# Reading a nanobody interface with NADH-quinone reductase

The target is NADH-quinone reductase from Alteromonadaceae, possibly one domain of it.

Target sequence: MNLYIESLEGGNYLASTGMGATRTLVRDKKLQPKTFHCLNEIREHFDSQSFEQVWLRQSTPYEEMVGQTDDPGALELEIEW

Starting nanobody, numbered sequentially: EVQLVESGGGLVQPGGSLTLSCAASGFTSSNIILAWYRQAPGKKRELVAGINSLRSAAYMDSVKGRFTISRDNAKNSVYLQMNSLRAEDTAVYYCAAIDLGPRSSGVDDYYWGQGTLVTVSS

The predicted pose of the binder on its target:
């Protein structure tokens, strides 16, 4: 199980869990994408869960809205979590 | 207290080389991602290269084989060696740091330099 963190403009984040291309977005109680305000909020959300790998990516506003990327070589950085 | 200071930008001809440097200071954590982003006029900011604290590096596809990121963990400095420069590499290059350590305050996890302009023009 991996954690995928997407950094949004304005200093907010989205988080997904899964393996490779199969990812499940963390949503709030209204089933909207849950917005985290710092990385520590994400750690608190998954307090006791271990991940094999954690990946960080920065998105643009349009990619954030539709979950698509038009970035050439959309780059994910593996991070130590 | 946290500072990122870029240097090394300038005007260079296509096929030329530049080395960007960034001195990062004021961090209390050793778990820092250092990265270079760029933004051309009218374009979105894009991640060019990043390097974790274990010196594992990643690059965007268009710069692989031409750019090399490196870091000096003792100085918290990051470098971007840019070779075989093309007109499409023209942008303001930003040094960025992402603090992955535990923090008592955290308005932002990202810290940004002011940017250094790289112009590739004949």
């Amino acid at each position: 199980m991996n954690l995928y963190i997407e950094s949004l403009e304005g200093g907010n984040y989205l988080a997904s869990t899964g393996m490779g291309a199969t990812r499940t977005l963390v949503r709030d109680k209204k089933l909207q994408p849950k917005t985290f305000h710092c990385l520590n909020e994400i750690r608190e959300h998954f307090d006791s869960q271990s991940f094999e790998q954690v990946w960080l990516r920065q998105s643009t506003p349009y990619e954030e809205m539709v979950g698509q990327t038009d970035d050439p070589g959309a780059l994910e950085l593996e991070i130590e979590w | 207290e946290v500072q990122l200071v870029e240097s090394g930008g300038g005007l260079v001809q296509p096929g030329g080389s530049l080395t960007l440097s960034c001195a990062a200071s004021g961090f209390t954590s050793s778990n820092i991602i250092l990265a270079w982003y760029r933004q051309a006029p009218g374009k979105k900011r894009e991640l060019v290269a990043g390097i974790n604290s274990l010196r594992s590096a990643a690059y965007m596809d268009s710069v692989k084989g031409r750019f090399t990121i490196s870091r000096d963990n003792a100085k918290n400095s990051v470098y971007l060696q840019m070779n075989s420069l093309r007109a499409e590499d023209t942008a303001v290059y930003y040094c960025a740091a992402i603090d992955l350590g535990p923090r008592s305050s955290g308005v932002d996890d990202y810290y940004w330099g002011q940017g250094t302009l790289v112009t590739v023009s004949s």

All structures and mutation effects here come from computational prediction, not measurement.

## The binder's CDR loops

Round 1. Is a binder with threonine in place of Ser53, glycine in place of Arg55, valine in place of Ala58 and asparagine in place of Asp108 a gain, a loss or neutral for binding?

Prediction: Loss. In the starting design, which remains the parent, CDR2's Ser53 hydrogen-bonds to target Glu80 and Ala58 rests on target Leu77; the other two lack steady contacts. The variant cannot be placed reliably, leaving the cause unclear.

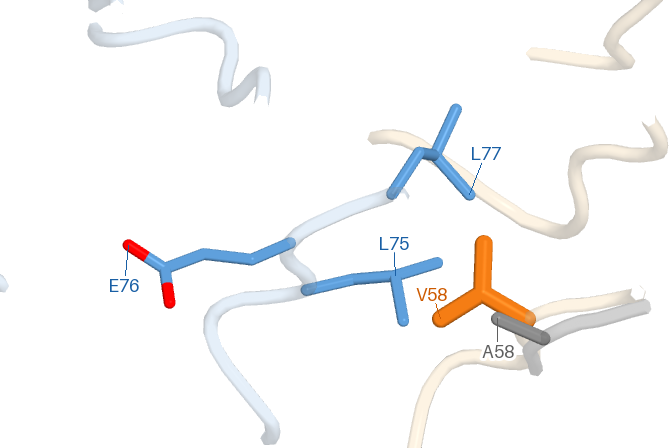
Valine (orange) in place of Ala58 (gray), overlaid on the parent's pose, with target Leu75, Glu76 and Leu77 (blue). Only one of the repeated predictions is pictured each time, with dashes for its possible hydrogen bonds; the text follows the consensus of the predictions, so the two can differ.

Round 2. What word describes the binding consequence of asparagine in place of Ser53, methionine in place of Leu100, leucine in place of Gly106 and tyrosine in place of Asp109?

Prediction: Decline. In the parent's CDR3, Leu100 meets target Ile79, and Asp109 hydrogen-bonds to target Tyr13 and the Leu39 backbone. Bulky tyrosine may disrupt those bonds, but no dependable pose emerges to show it.

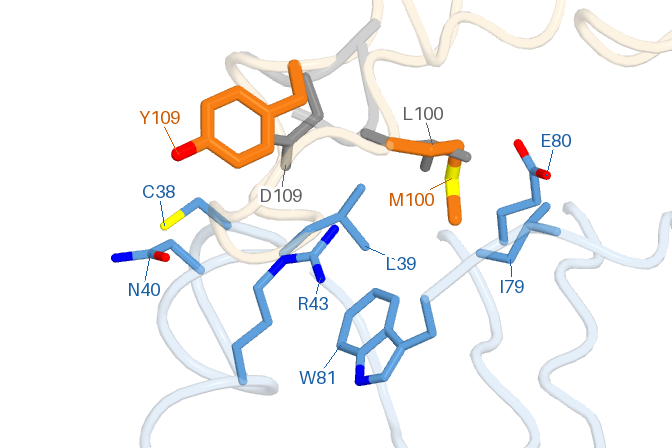
Tyrosine in place of Asp109 and methionine in place of Leu100, overlaid on the parent's pose, near target Leu39 and Ile79.

Round 3. How does a binder with valine in place of Ile33 and lysine in place of Arg103 stack up against the parent on binding?

Prediction: Ahead of it, becoming the new parent. In CDR1, the smaller valine keeps isoleucine's contacts with target Leu77 and Ile79. In CDR3, Lys103 gains a backbone hydrogen bond to target Asn40, which may help, though neither mutation is tested alone.

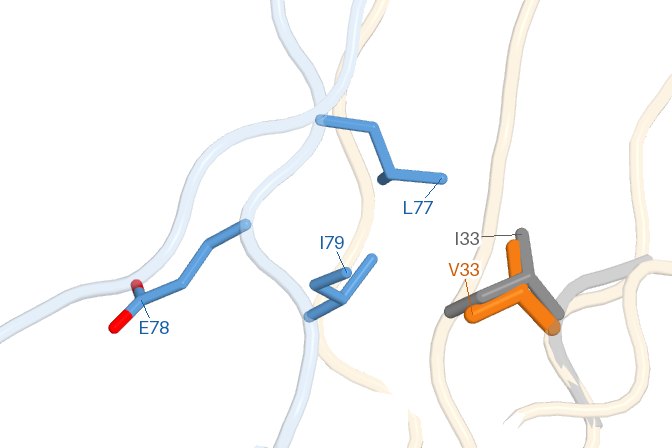
Valine in place of Ile33, beside target Leu77, Glu78 and Ile79.

## Around target Tyr13 and Leu77

Round 4. Is a binder with asparagine in place of Gly50, arginine in place of Leu54, glycine in place of Val107 and glutamine in place of Tyr110 a gain, a loss or neutral?

Prediction: A large gain, and all four carry forward. In CDR2, Asn50 adds a hydrogen bond to target Gln58 and packing against Leu77, while Arg54 turns a nonpolar contact with target Glu80 into a salt bridge. Gly107 only grazes the target. Gln110 gives up target Ser7, meets Gly11 and hydrogen-bonds to Tyr13.

The binder shifts, bringing Val33 and Ile98 onto target Leu56. Better polar pairing plausibly contributes, but the credit cannot be divided.

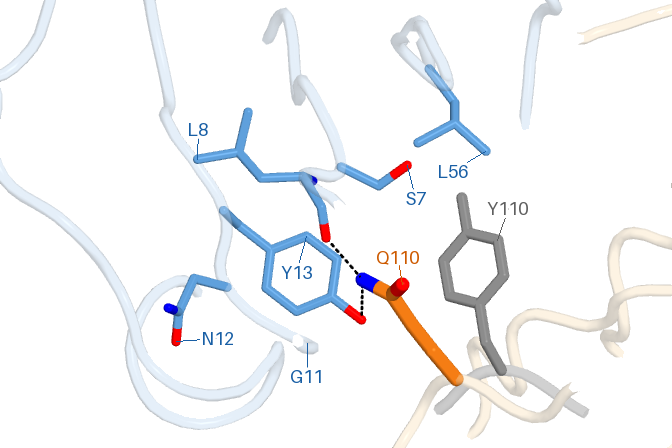
Glutamine in place of Tyr110, near target Ser7, Gly11 and Tyr13.

Round 5. What happens to binding with arginine in place of Lys103 and tyrosine in place of Gln110?

Prediction: Decline. Arg103 keeps the backbone bond to target Asn40, so suspicion falls on Tyr110. It hydrogen-bonds to target Ser7 instead of Tyr13, and binder Ile98 leaves target Leu56, suggesting that the ring disturbs nearby packing.

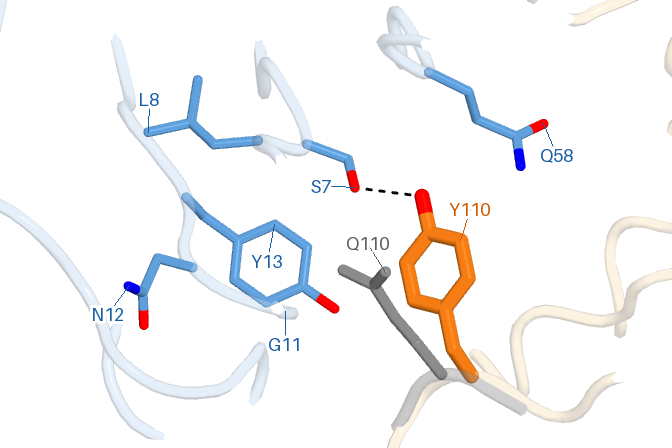
Tyrosine in place of Gln110, near target Ser7, Tyr13 and Gln58.

Round 6. How does a binder with leucine in place of Asn52, glutamate in place of Pro102, histidine in place of Ser104 and methionine in place of Asp109 compare with the parent?

Prediction: Far behind it. The parent's Asn52 and Asp109 hydrogen-bond to the target backbone at Glu78 and Leu39, and its Pro102 leans on target Arg43. Nonpolar side chains would forfeit both bonds, a plausible cause, although the variant's placement is uncertain.

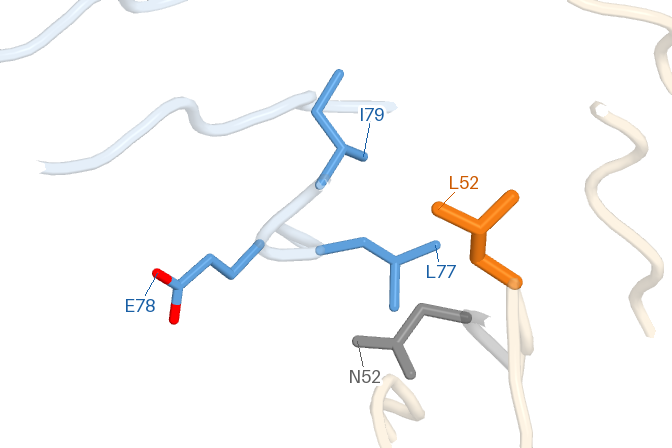
Leucine in place of Asn52, beside target Leu77, Glu78 and Ile79.

Round 7. Is a binder with glycine in place of Asn50, threonine in place of Ser56, arginine in place of Lys103 and tyrosine in place of Gln110 a gain, a loss or neutral?

Prediction: Loss. Binder positions 50 and 110 lose their hydrogen bonds to target Gln58 and Tyr13, and the pose shifts, taking Val33 off target Leu56. Contacts at binder positions 56 and 103 are unchanged, making them less likely causes.

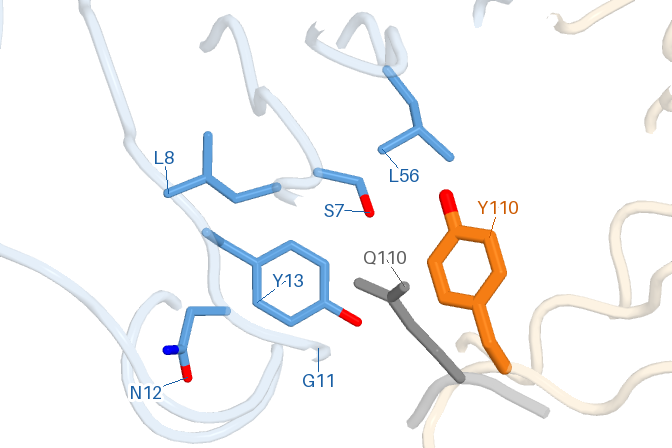
Tyrosine in place of Gln110, near target Ser7, Tyr13 and Leu56.

Round 8. What word sums up the binding effect of tyrosine in place of Ser56, leucine in place of Ala57 and tyrosine in place of Gln110?

Prediction: Decline. In CDR2, Tyr56 reaches target Glu78 while Leu57 stays peripheral. Tyr110 hydrogen-bonds to target Ser7 and Gln58, but binder Val33 and Ile98 both leave target Leu56. The new bonds apparently fail to repay the lost packing.

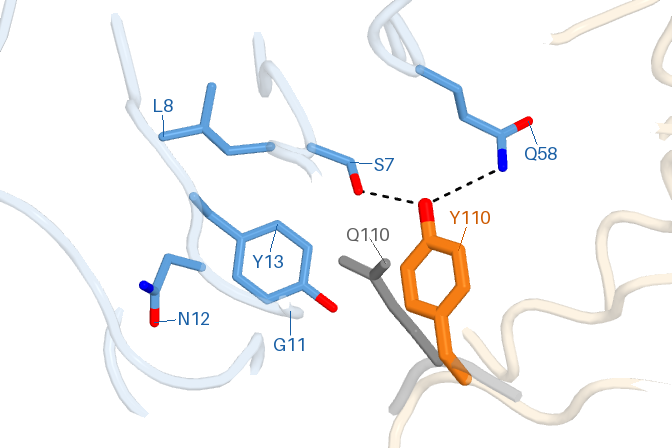
Tyrosine in place of Gln110, with target Ser7, Gly11, Tyr13 and Gln58.

## Target Gln58 and the nearby hydrophobic surface

Round 9. How does a binder with threonine in place of Ala35, threonine in place of Ser56 and methionine in place of Leu100 stack up against the parent?

Prediction: Ahead of it, and all three carry forward. CDR1's Thr35 hydrogen-bonds to target Gln58, which alanine hardly reaches, while Thr56 stays marginal. Where leucine's side chain meets only target Ile79, Met100 also reaches target Leu39, Leu56 and Trp81. Both the added hydroxyl and the longer, flexible chain may contribute.

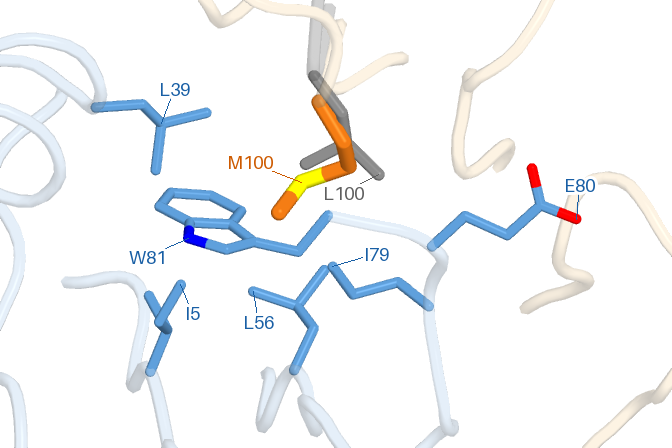
Methionine in place of Leu100, among target Leu39, Leu56, Ile79 and Trp81.

Round 10. Is a binder with valine in place of Ile51 and asparagine in place of Ser105 a gain, a loss or neutral?

Prediction: Neutral, so the parent stays. Either residue at binder position 51 only brushes target Leu77. Asn105 loses serine's backbone bond to target Asn40, which may be dispensable or offset by binder Asn52 settling against target Leu77.

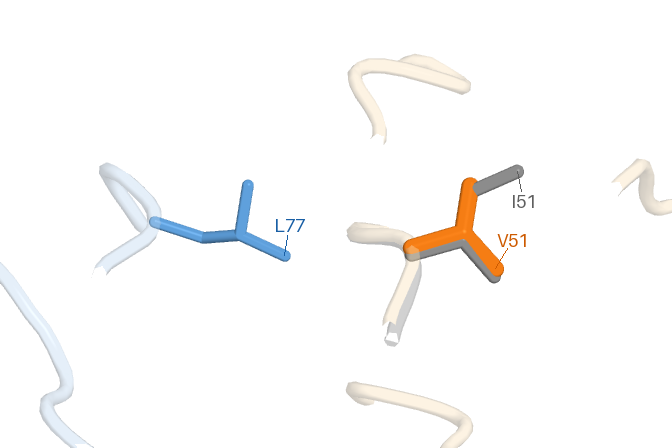
Valine in place of Ile51, near target Leu77.

Round 11. What word describes the binding consequence of leucine in place of Ala58, phenylalanine in place of Met100, asparagine in place of Ser105 and arginine in place of Gly107?

Prediction: None to speak of, and the parent stays. Phe100 retains methionine's contacts, suggesting room for an aromatic ring. Leu58 extends from target Leu75 to Glu76 and Leu77, but framework Leu47 loses several contacts, so the changes may cancel.

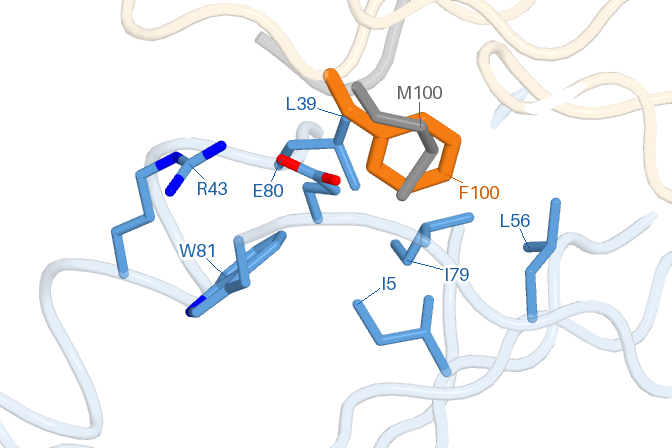
Phenylalanine in place of Met100, among target Leu39, Leu56, Ile79 and Trp81.

Round 12. How does a binder with isoleucine in place of Val33, glycine in place of Asn50, leucine in place of Met100 and tyrosine in place of Gln110 compare with the parent?

Prediction: Far behind it. Ile33 trades target Leu56 for Ile79, and Leu100 loses target Leu39, Leu56 and Trp81. Gly50 cannot keep asparagine's bond to target Gln58, and Tyr110 bonds to target Ser7 and Gln58 instead of Tyr13. Several losses probably add up.

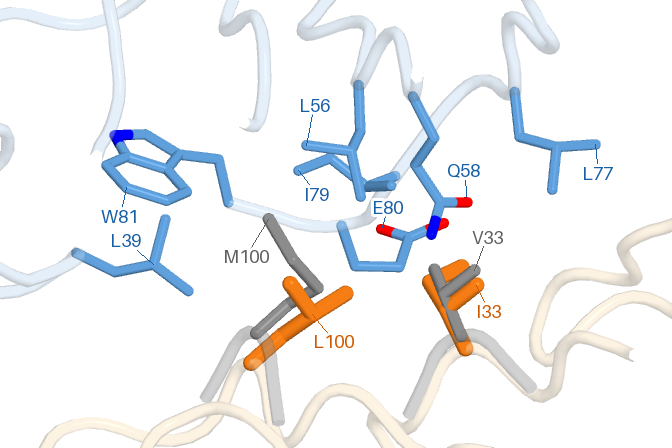
Leucine in place of Met100 and isoleucine in place of Val33, near target Leu56, Ile79 and Trp81.

## Polar contacts and their neighbors

Round 13. Is a binder with leucine in place of Thr35, serine in place of Asn52 and tryptophan in place of Gly107 a gain, a loss or neutral?

Prediction: A large loss. Leucine lacks the hydroxyl that bonds to target Gln58, serine may fall short of the target's Glu78 backbone, and tryptophan could crowd CDR3. Without a reliable pose, these remain inferences.

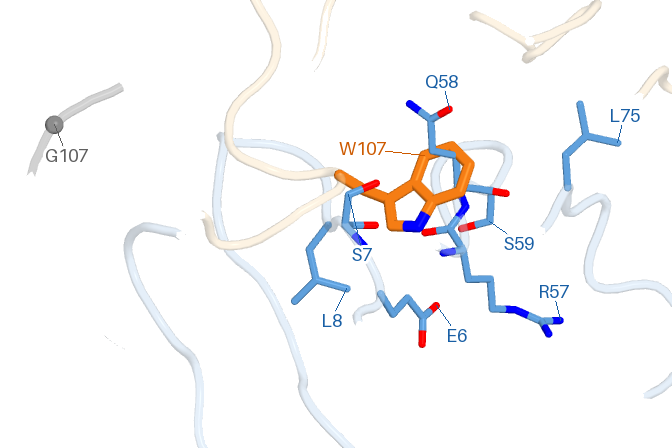
Tryptophan in place of Gly107, overlaid on the parent's pose, with target Ser7, Gln58 and Leu75.

Round 14. What happens to binding with leucine in place of Tyr59 and tryptophan in place of Asp109?

Prediction: Decline, and a steep one. Binder position 59 stays marginal, pointing to Trp109. It lies against target Gly11, abandoning aspartate's bonds to target Tyr13 and the Leu39 backbone. Binder Asp108 takes over the backbone bond, apparently without making up the difference.

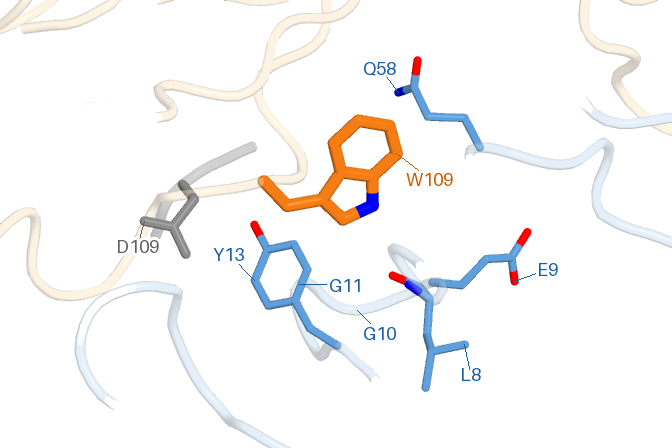
Tryptophan in place of Asp109, with the parent overlaid on the variant's pose, near target Gly11 and Tyr13.

Round 15. How does a binder with isoleucine in place of Val33 and leucine in place of Asp109 stack up against the parent?

Prediction: Far behind it. Ile33 adds a contact with target Ile79. Leu109 still touches target Leu39 but makes neither of aspartate's hydrogen bonds, and binder Gln110 loses its bond to target Tyr13. Packing alone seems a poor substitute for this polar network.

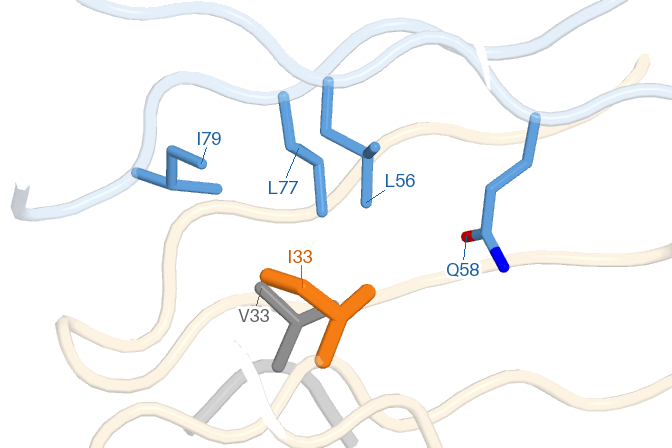
Isoleucine in place of Val33, near target Leu56, Gln58, Leu77 and Ile79.

Round 16. Is a binder with glycine in place of Met100, threonine in place of Gly101 and alanine in place of Gln110 a gain, a loss or neutral?

Prediction: A large loss. Gly100 keeps the backbone bond to target Arg43 but vacates the hydrophobic cluster, and Ala110 loses target Tyr13. Position 101 still only skims the target, so the two shortened side chains are the likelier causes.

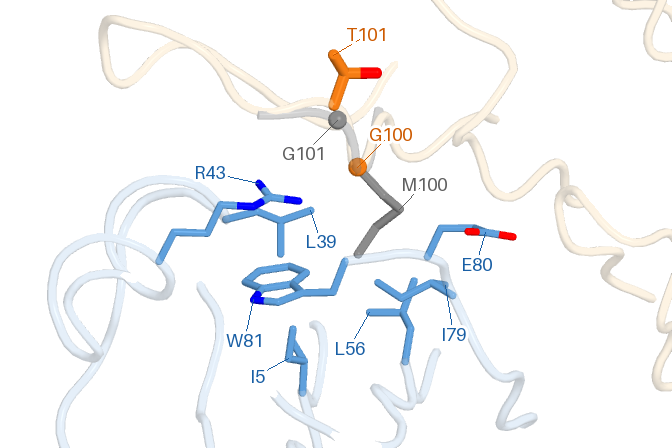
Glycine in place of Met100 and threonine in place of Gly101, near target Leu39, Arg43 and Trp81.

Round 17. What word describes the binding consequence of serine in place of Thr35 and leucine in place of Asn50?

Prediction: Decline. Both binder positions lose their hydrogen bonds to target Gln58, although Leu50 keeps the packing against target Leu75 and Leu77. Serine has a hydroxyl yet scarcely makes contact, so threonine's methyl may help position that group.

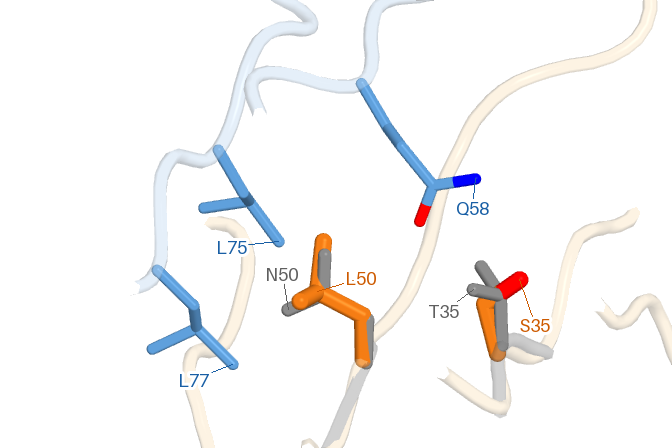
Leucine in place of Asn50 and serine in place of Thr35, near target Gln58, Leu75 and Leu77.

## The whole interface

The best design comes from round 9 and is predicted to bind far better than the start. Its new residues are Val33, Thr35, Asn50, Arg54, Thr56, Met100, Lys103, Gly107 and Gln110.

Final sequence: EVQLVESGGGLVQPGGSLTLSCAASGFTSSNIVLTWYRQAPGKKRELVANINSRRTAAYMDSVKGRFTISRDNAKNSVYLQMNSLRAEDTAVYYCAAIDMGPKSSGGDDQYWGQGTLVTVSS

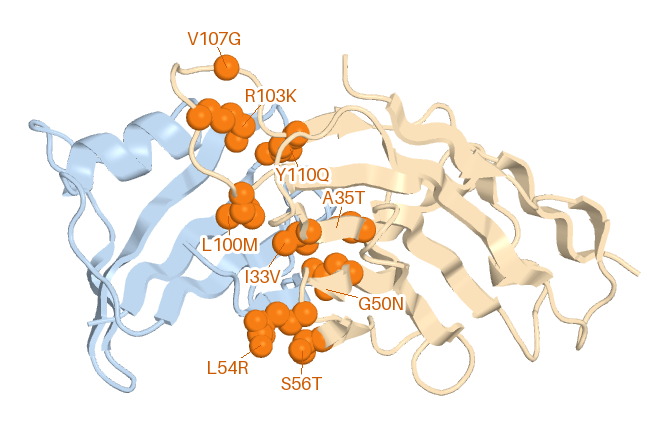
The final complex, with the target pale blue, the binder pale orange and side chains that differ from the start as orange spheres.

Mutations always come in groups here, so each position's preference is an inference. The predictions favor a long or aromatic hydrophobic side chain at binder position 100, methionine or perhaps phenylalanine, against target Leu39, Leu56, Ile79 and Trp81, with a compact valine at binder position 33.

Around that cluster they favor matched polar partners: Thr35 and Asn50 joining framework Tyr37 at target Gln58, Asn52 at the target's Glu78 backbone, positively charged Arg54 opposite target Glu80, Asp109 at the target's Leu39 backbone and Gln110 at target Tyr13.

They disfavor hydrophobic or aromatic replacements for binder Asp109, leucine at positions 35, 50 or 52, glycine at 50 or 100, and alanine or tyrosine at 110, even when the tyrosine makes hydrogen bonds of its own.